An antibody Fv against a DUF3224 domain-containing protein, edit by edit

The surface this binder covers is a patch of strands and the loops beside them. It is mixed in character: small polar side chains lie next to tryptophans, and basic and acidic residues sit within reach of the same binder. The target is a DUF3224 domain-containing protein from the Terrabacteria group, and the binder is an antibody Fv, a VH paired with a VL. Every structure and every binding effect described here is computed; none has been measured in a laboratory.

Target sequence: MTTTHATGTVASTSWEEAEYSEAEGHAKLTQAHVTNRYQGEIEGDGTLEYLMAYENDEHATFIGMERITGRLGGRSGSFVLQHHGTYHDGIVTGAWSVVSGSGRGELLQLSGAGGYRWEGRADGTMPFTLDYSLDEPA

Starting design, VH and VL: VH: EVQLVQSGAEVKKPGESLRISCKGSGYIFTDYVISWVRQMPGKGLEWMGRIQPSSSKINYSPSFQGHVTLSADKSISTAYLQWSSLKASDTAIYYCARSAVRGPGVLESWGQGTLVTVSS VL: DIQMTQSPSSLSASVGDRVTITCRASQSIGRKLNWYQQKPGKAPKLLIYAATNLQSGVPSRFSGRLSGTDFTLTISSLQPEDFATYYCQQFRRTPWTFGQGTKVEIK

A model of the two together, with the target as the first chain:
Amino acid sequence: MTTTHATGTVASTSWEEAEYSEAEGHAKLTQAHVTNRYQGEIEGDGTLEYLMAYENDEHATFIGMERITGRLGGRSGSFVLQHHGTYHDGIVTGAWSVVSGSGRGELLQLSGAGGYRWEGRADGTMPFTLDYSLDEPA
Amino acid sequence: EVQLVQSGAEVKKPGESLRISCKGSGYIFTDYVISWVRQMPGKGLEWMGRIQPSSSKINYSPSFQGHVTLSADKSISTAYLQWSSLKASDTAIYYCARSAVRGPGVLESWGQGTLVTVSS
Amino acid sequence: DIQMTQSPSSLSASVGDRVTITCRASQSIGRKLNWYQQKPGKAPKLLIYAATNLQSGVPSRFSGRLSGTDFTLTISSLQPEDFATYYCQQFRRTPWTFGQGTKVEIK
Repeated sequence: MTTTHATGTVASTSWEEAEYSEAEGHAKLTQAHVTNRYQGEIEGDGTLEYLMAYENDEHATFIGMERITGRLGGRSGSFVLQHHGTYHDGIVTGAWSVVSGSGRGELLQLSGAGGYRWEGRADGTMPFTLDYSLDEPA
Repeated sequence: EVQLVQSGAEVKKPGESLRISCKGSGYIFTDYVISWVRQMPGKGLEWMGRIQPSSSKINYSPSFQGHVTLSADKSISTAYLQWSSLKASDTAIYYCARSAVRGPGVLESWGQGTLVTVSS
Repeated sequence: DIQMTQSPSSLSASVGDRVTITCRASQSIGRKLNWYQQKPGKAPKLLIYAATNLQSGVPSRFSGRLSGTDFTLTISSLQPEDFATYYCQQFRRTPWTFGQGTKVEIK
């Protein structure tokens, strides 16, 4: 099994967030419809749905599902990433893994995990990692 | 390099219409948000509103709601600020500024400004 | 709306001086504050974003700090090119609002 380390940047290209649950004195829950553009060893576009739980305006926990269409390491196709992470005082820390069986095109056997960290850069870009494998079934 | 190039200075009379422009280059225009900021003579900065060109979603400052219209033409990477009926109090310099979708309140790149003079 | 109150309105200082400009928010904004520099006849330029982060290409003599709703911009050793007006701006809630500005004049 060979694991390849992919890096690059991602920036959101749209963000539409709506509250679906709030009670006075309780955490706010939202759903965000997000699109992303990937550059680097992932090159393409992502469509992402987040669920966010805000402890307050400065602290949140999130989960999400993102379909990415484009290229990974020069191979064309699509795949789904499952996200989870936190927003804390302007810093986003996320982890992601490839959803089993989600690869298409040249990425059929794709598996992997990685993450990202955003420190509030003004240009909106966020570095990421993905350690992935394209092993065929035994 | 990121550039926002605004249309030239305007001299107008009260009641006239006007549309000024902000053309983005050196980046993918539809990936970012454009804000407009007013600076009246000798005064500070006032955020007027923003437009997300990819979706045409607009948010206005309440102070400018109904007074101005924001729009964008994605095919030529251009955002617009428009008045249907100018007032003398609209005399100011108007800036466009770019922000990331994740941080739309951080105005990281600015146009050179457009002076609009409205007088009888 | 969230009001941003800057002080002082103006100051005069010599090259090499340490200069501090303060900005107070009328309510909690967390770290959601930016600082801009505007030189005469020019567009504003982003200096500091999210209270403490130095924008790319901005000299390290500029720094930002916060305590509660009080925010400071410090120029550790004033240079001739720092003659300008400085604005804070909150981005916690729309409408985003600026402080009234602080004019820095070189003696």

Numbering runs sequentially along each chain. At the start, the third CDR loop of VH (CDR-H3) does much of the work: V101 lies along the target's S12, T13, S14 and W15, while R102 hydrogen-bonds to S12 and rests against W15, W118 and M126. In CDR-H1, D31 forms a salt bridge with the target's R37, and I28 leans on the same arginine. In CDR-H2, K57 pairs with the target's E16. On the VL side, Y49 covers G120, R121 and A122, and R92 forms a salt bridge with the target's D57.

Trial 1 makes two edits in CDR-H3, V101→I and E108→A. Predicted affinity hardly moves, and the working design stays as it is. I101 keeps all four of valine's neighbors, S12 through W15 of the target, whereas A108 retains only a marginal contact with A122. A likely reason for the level result is that isoleucine is as nonpolar as valine and only slightly larger.

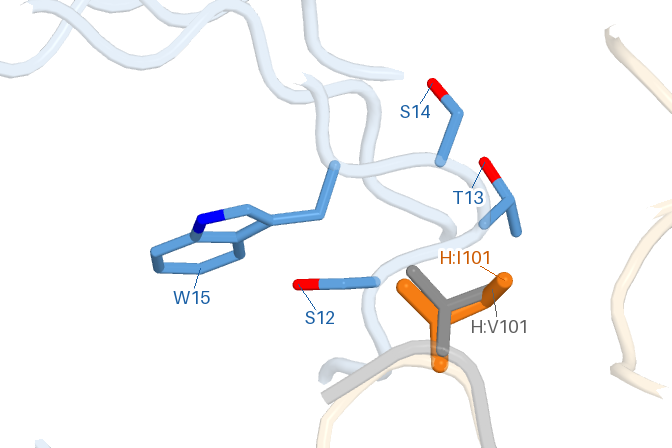
VH V101→I beside the target's S12, T13, S14 and W15, with the old side chain in gray, the new one in orange and target residues in blue. Only one of the repeated predictions is pictured each time, with dashes for its possible hydrogen bonds; the description keeps to bonds found in a majority of the models.

Trial 2 combines D31→S in CDR-H1 with R102→F in CDR-H3. The pair is predicted to weaken binding by a large margin, so neither edit is kept. D31 had its salt bridge with the target's R37, and R102 its hydrogen bond to S12. The prediction gives no trustworthy placement for the variant, so its new contacts cannot be described. Both replacements are uncharged, which probably costs the pairing with R37, but the two effects cannot be separated.

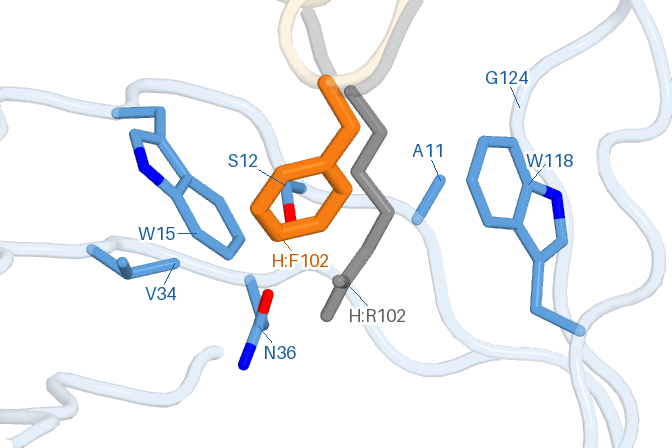
VH R102→F, laid onto the earlier design's pose, near the target's S12, W15, N36 and W118.

Trial 3 changes three VH residues: S55→Y in CDR-H2, and V101→H and R102→V in CDR-H3. It comes out far behind in the prediction, and the working design is unchanged. Before the edits, S55 only grazed the target's E16, while V101 and R102 held the S12 to W15 stretch, with R102 also reaching W118 and M126. No reliable pose emerges afterward. One plausible factor is that valine at 102 is too short, and too nonpolar, to replace arginine's reach and hydrogen bond.

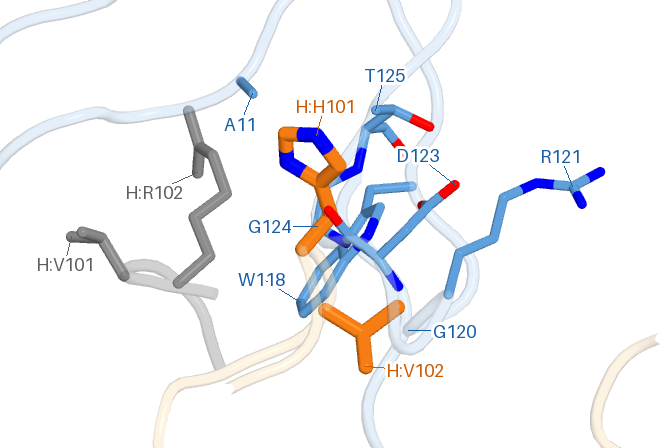
VH V101→H and R102→V, laid onto the earlier design's pose, near the target's W118, G120, R121 and D123.

Trial 4 makes neighboring edits in CDR-H3, R102→M and G103→W. Predicted affinity rises, and both edits enter the working design. M102 gives up the hydrogen bond to S12 and the contact with M126 but stays against S12, W15 and W118. G103 had no steady partner; W103 now covers the target's W118 and G120. VL Y49 also gains hydrogen bonds to the backbone of G120 and A122, while VH V106 loses its contact with A122. The gain may come from the broad aromatic surface added beside W118, though the edits were not tested apart.

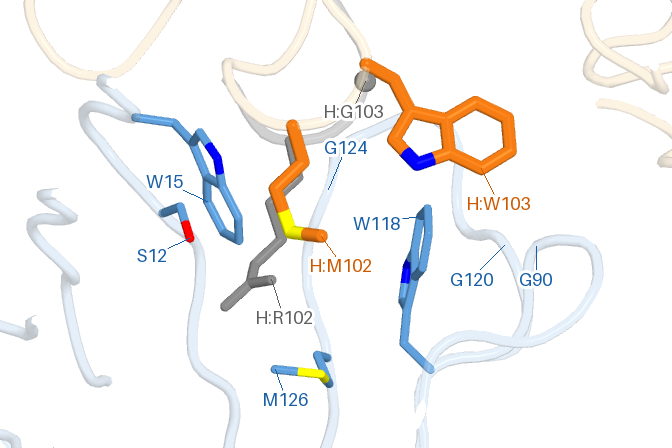
VH R102→M and G103→W near the target's S12, W15, W118 and G120.

Trial 5 edits CDR-H1 twice, I28→Y and D31→F. Together they are predicted to diminish binding severely, and the working design keeps I28 and D31. Those two residues both address the target's R37, isoleucine by contact and aspartate by salt bridge, and D31 also touches T13. The variant's placement is too uncertain to list new contacts. Phenylalanine carries no charge to offer R37, which fits the drop.

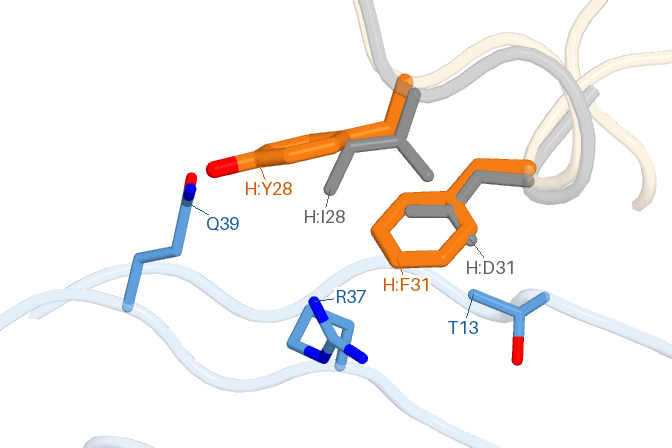
VH I28→Y and D31→F near the target's T13, R37 and Q39.

Trial 6 brings together VH D31→N, VH M102→Y and, in the second CDR loop of VL, N53→D. Predicted affinity falls steeply, and all three edits are dropped. D31 had been paired with the target's R37, M102 lay against S12, W15 and W118, and VL N53 made only slight contact with E119 and G120. The modelled complex is not dependable enough to show what replaces them. Asparagine is close to aspartate in size but neutral, so lost charge is a reasonable suspect, alongside the change at 102.

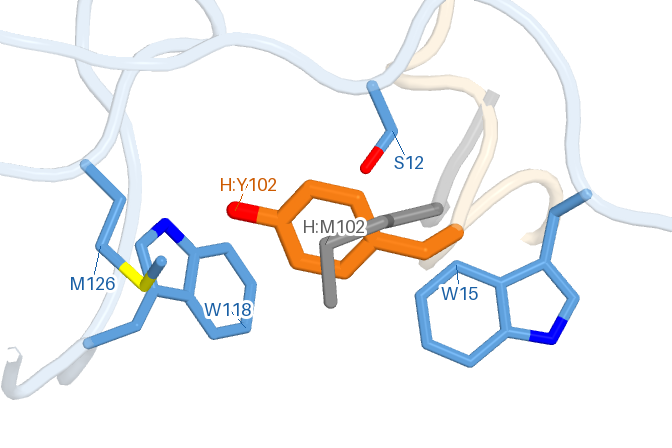
VH M102→Y near the target's S12, W15, W118 and M126.

Trial 7 pairs D31→Y in CDR-H1 with R98→N at the start of CDR-H3. The prediction puts this variant far behind, and the working design stands. D31 again loses its place opposite the target's R37 and T13; R98 had only a faint contact with D123. No firm pose is available for the new side chains. Tyrosine is polar but uncharged, so it cannot restore a salt bridge with R37.

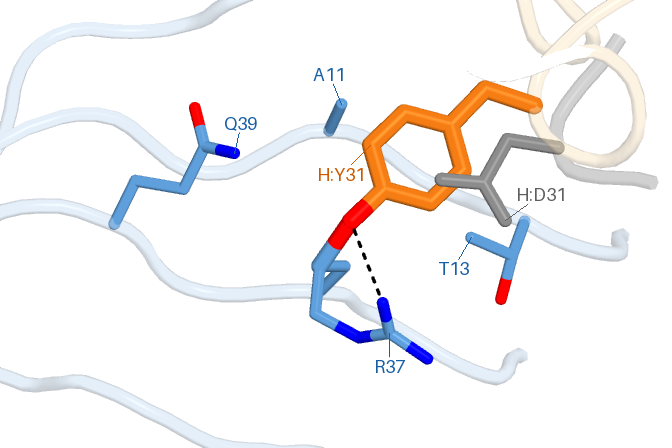
VH D31→Y near the target's A11, T13, R37 and Q39.

Trial 8 edits VH D31→R, VH S55→Q and, in the third CDR loop of VL, R92→S. It is predicted to weaken binding greatly, and nothing is carried forward. Two salt bridges are at stake: VH D31 with the target's R37, and VL R92 with the target's D57. S55 contributed only a light touch on E16. The new arrangement is not predicted with confidence. Charge offers a simple explanation, since R31 would set positive against positive and S92 has no charge for D57.

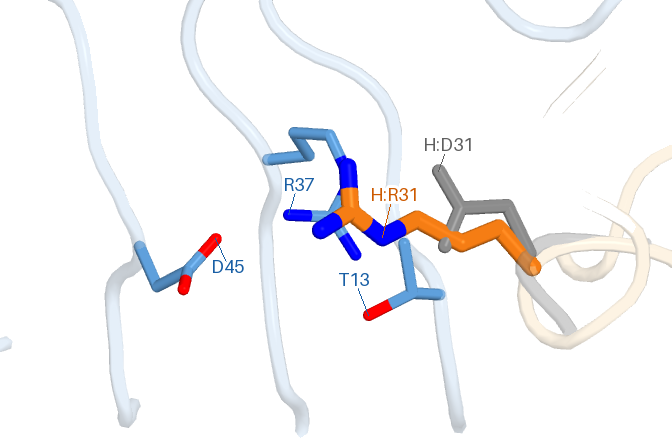
VH D31→R, laid onto the earlier design's pose, near the target's T13, R37 and D45.

Trial 9 returns to CDR-H3 with V101→S and W103→M. Binding is predicted to drop sharply, and the working design keeps V101 and W103. Here the new contacts can be read. S101 hydrogen-bonds to the backbone of the target's T13 and still meets T13 and S14, but loses S12 and W15. M103 keeps W118 and loses G120, and M102 no longer rests on S12. New contacts from VH K57 to E16 and from VL R31 to E58 do not make up the difference. The smaller, polar serine probably gives up nonpolar contact that valine supplied.

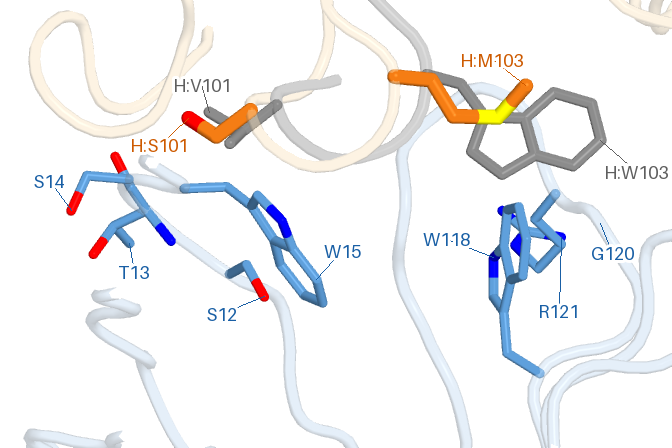
VH V101→S and W103→M near the target's S12, T13, W15 and W118.

Trial 10 combines VH D31→W, VH M102→Q and VL N53→H. Predicted affinity decreases by a wide margin, so the working design is untouched. W31 actually touches more of the target, meeting A11, T13 and R37, but the salt bridge with R37 is gone. Q102 rests on W15 and W118 and hydrogen-bonds to the backbone of G124, losing S12. VH I28 drops its contact with R37, and VH Q52 its contact with S14. Added aromatic surface at 31 apparently does not compensate for the missing charge.

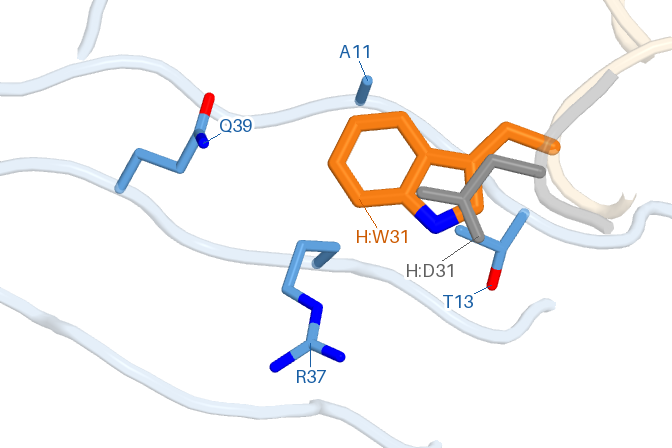
VH D31→W near the target's A11, T13, R37 and Q39.

Trial 11 makes adjacent edits in CDR-H1, D31→K and Y32→V. They are predicted to reduce binding heavily, and both are set aside. D31 held R37 of the target by salt bridge, and Y32 hydrogen-bonded to the backbone of D123. The variant has no pose worth interpreting in detail. Lysine brings a positive charge toward a positive R37, and valine's side chain cannot hydrogen-bond, so either edit could contribute.

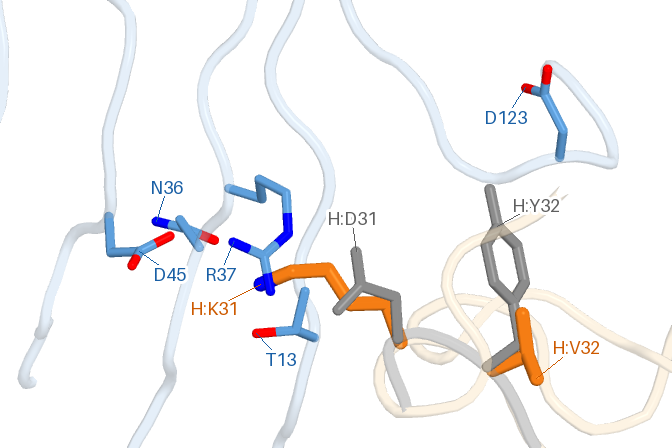
VH D31→K and Y32→V, laid onto the earlier design's pose, near the target's T13, R37 and D123.

Trial 12 places tyrosine at two VH positions, D31→Y and V101→Y. The variant comes out far behind in the prediction, and the working design remains. D31 had its contacts with the target's T13 and R37, and V101 its run along S12, T13, S14 and W15. What the tyrosines do instead is left unresolved. Tyrosine is much bulkier than valine, which may not suit the space at 101, but the change at 31 clouds that reading.

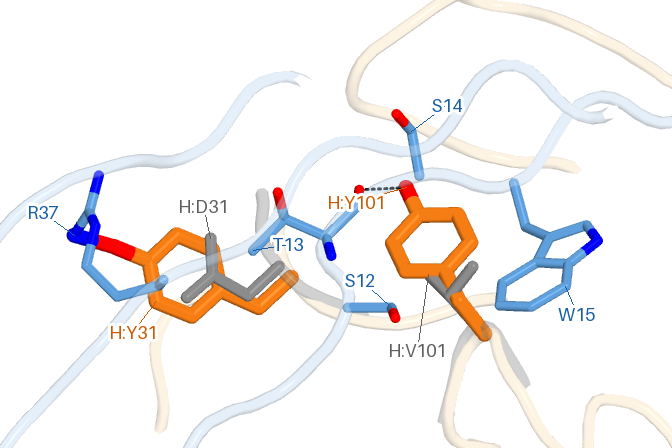
VH D31→Y and V101→Y near the target's S12, T13, W15 and R37.

Trial 13 edits VH I28→T, VH Q52→Y and, in the first CDR loop of VL, R31→K. Predicted affinity falls, though less drastically than in the preceding trials, and the working design is retained. T28 only skims the target's R37. Q52 had hydrogen-bonded to the backbone of T13 and lain against S14; Y52 has no lasting contact. VL K31 likewise loses R31's light contacts with E58 and D89. The loss of glutamine's polar contact is a likely contributor.

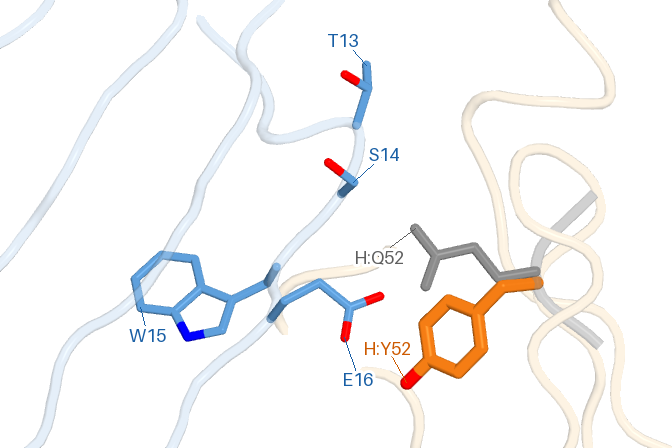
VH Q52→Y near the target's T13, S14, W15 and E16.

Trial 14 joins VH S54→G with two VL edits, Y49→H and N53→E. The computed effect on binding is close to nil, and the working design does not change. H49 keeps a hydrogen bond to the backbone of the target's G120 and contact with A122, but loses the hydrogen bond to A122's backbone and contact with R121. G54 and E53 give up contacts that were slight to begin with, and VH Q52 moves off S14. The contacts alone would suggest some loss, so they do not explain the level result.

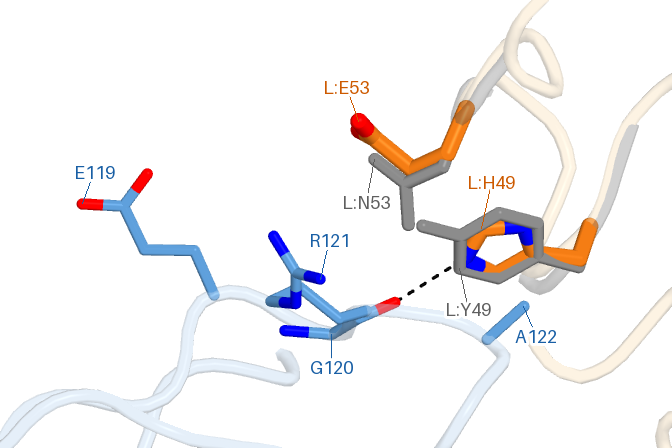
VL Y49→H and N53→E near the target's E119, G120, R121 and A122.

Trial 15 edits VH M102→R, VH E108→N and VL K32→F. Together they are predicted to strengthen binding, and all three join the working design. R102 regains a hydrogen bond to S12 and contact with M126 while staying on W118. N108 hydrogen-bonds to the backbone of A122, and VL F32 settles on G90. In CDR-H2, S54 and S55 gain hydrogen bonds, to T13's backbone and to E16. There are costs: VH K57 loses its salt bridge with E16, and VL Y49 loses G120. The added polar contacts plausibly help, but no single edit can claim the gain.

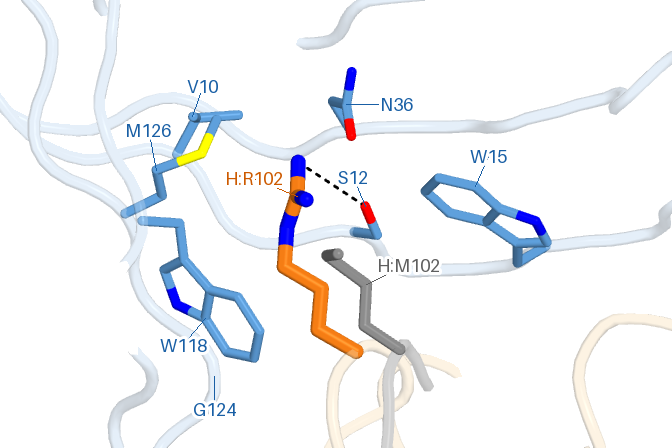
VH M102→R near the target's S12, W15, W118 and M126.

Trial 16 tries VH Q52→L, VH V101→S and, in the second CDR loop of VL, Q55→L. Binding is predicted to suffer badly, and the edits are discarded. The binder now sits differently on the target. L52 meets T13 but cannot keep Q52's hydrogen bond to the backbone of W15. S101 shifts to a new set of neighbors, including A11, T125 and M126, and makes several hydrogen bonds there. VL L55 makes only glancing contacts. Exchanging nonpolar V101 for serine may help to destabilize the original arrangement, though Q52→L could do so too.

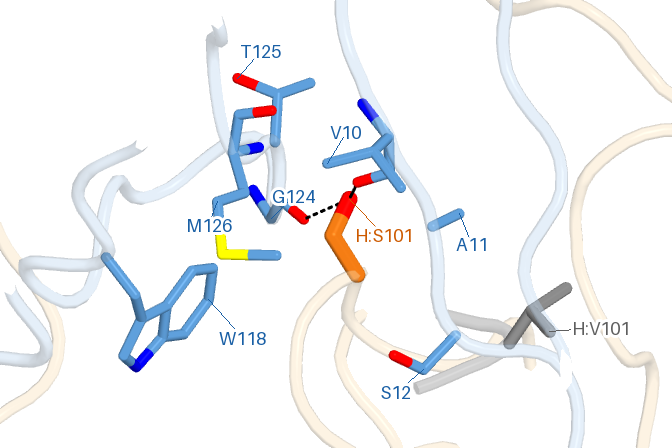
VH V101→S near the target's S12, W118, G124 and M126, with the old binder laid onto the new pose.

Trial 17 changes three consecutive residues in CDR-H2: P53→I, S54→G and S55→N. Predicted affinity increases, and all three edits are adopted. I53, like P53, has no steady contact with the target. G54 loses the hydrogen bond to T13's backbone, and N55 trades S55's hydrogen bond with E16 for contact with S14. Asparagine's larger side chain may help it reach S14, but the listed contacts do not fully account for the gain.

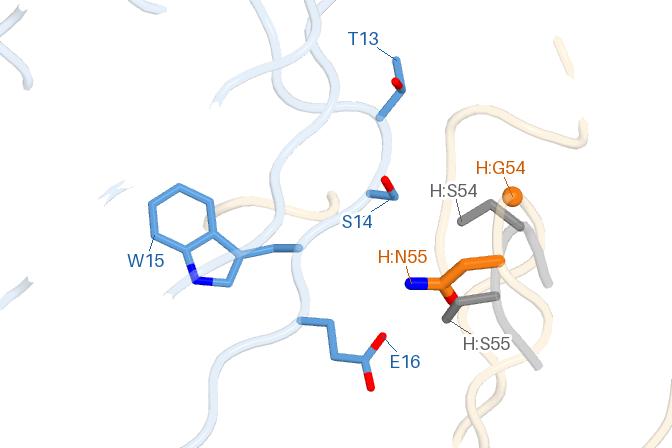
VH S54→G and S55→N near the target's T13, S14, W15 and E16.

The best design overall is therefore the one that leaves trial 17, with VH W103, I53, G54, N55 and N108, and VL F32. R102 is arginine again, as at the start. Its predicted binding is far stronger than the starting design's, and its interface is modelled with confidence.

Final design, VH and VL: VH: EVQLVQSGAEVKKPGESLRISCKGSGYIFTDYVISWVRQMPGKGLEWMGRIQIGNSKINYSPSFQGHVTLSADKSISTAYLQWSSLKASDTAIYYCARSAVRWPGVLNSWGQGTLVTVSS VL: DIQMTQSPSSLSASVGDRVTITCRASQSIGRFLNWYQQKPGKAPKLLIYAATNLQSGVPSRFSGRLSGTDFTLTISSLQPEDFATYYCQQFRRTPWTFGQGTKVEIK

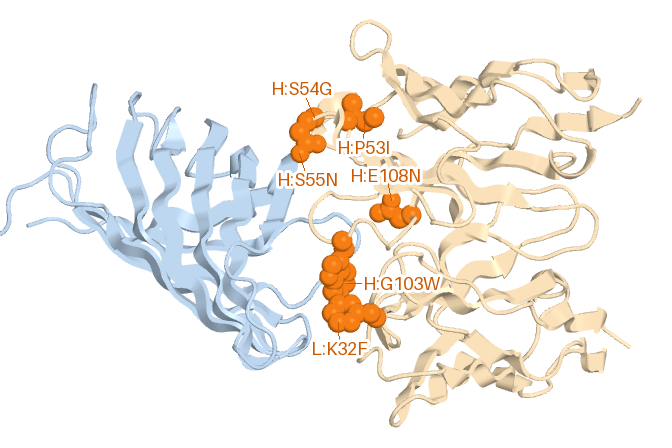
The whole final complex, with the target in pale blue, the binder in pale orange and the side chains that differ from the start shown as orange spheres.

What this target wants from a binder, as far as the predictions favor anything, begins with a negative charge at VH 31, facing the target's R37. Serine, asparagine, phenylalanine, tyrosine, tryptophan, lysine and arginine all accompany large predicted losses there. Each came with other edits, but the pattern is consistent. At VH 101, facing S12 to W15, the predictions favor a compact nonpolar side chain: valine or isoleucine, rather than serine, histidine or tyrosine. At VH 102, long, flexible arginine and methionine both appear in favored designs, and arginine adds a hydrogen bond to S12; valine, phenylalanine, tyrosine and glutamine appear only in variants that fall far behind, always with other edits. Tryptophan at VH 103 suits the surface around W118 and G120.

Around these, the safer course is to keep isoleucine at VH 28 and glutamine at VH 52, and to keep basic VL R92 near the acidic D57 and E58. Asparagine at VH 108 and 55 and phenylalanine at VL 32 belong to favored combinations, but their separate worth is unknown. VL 49 and 53 remain open questions. Above all, the predictions advise against giving up the charge opposite R37 for more contact area, or the nonpolar contact at VH 101 for extra hydrogen bonds.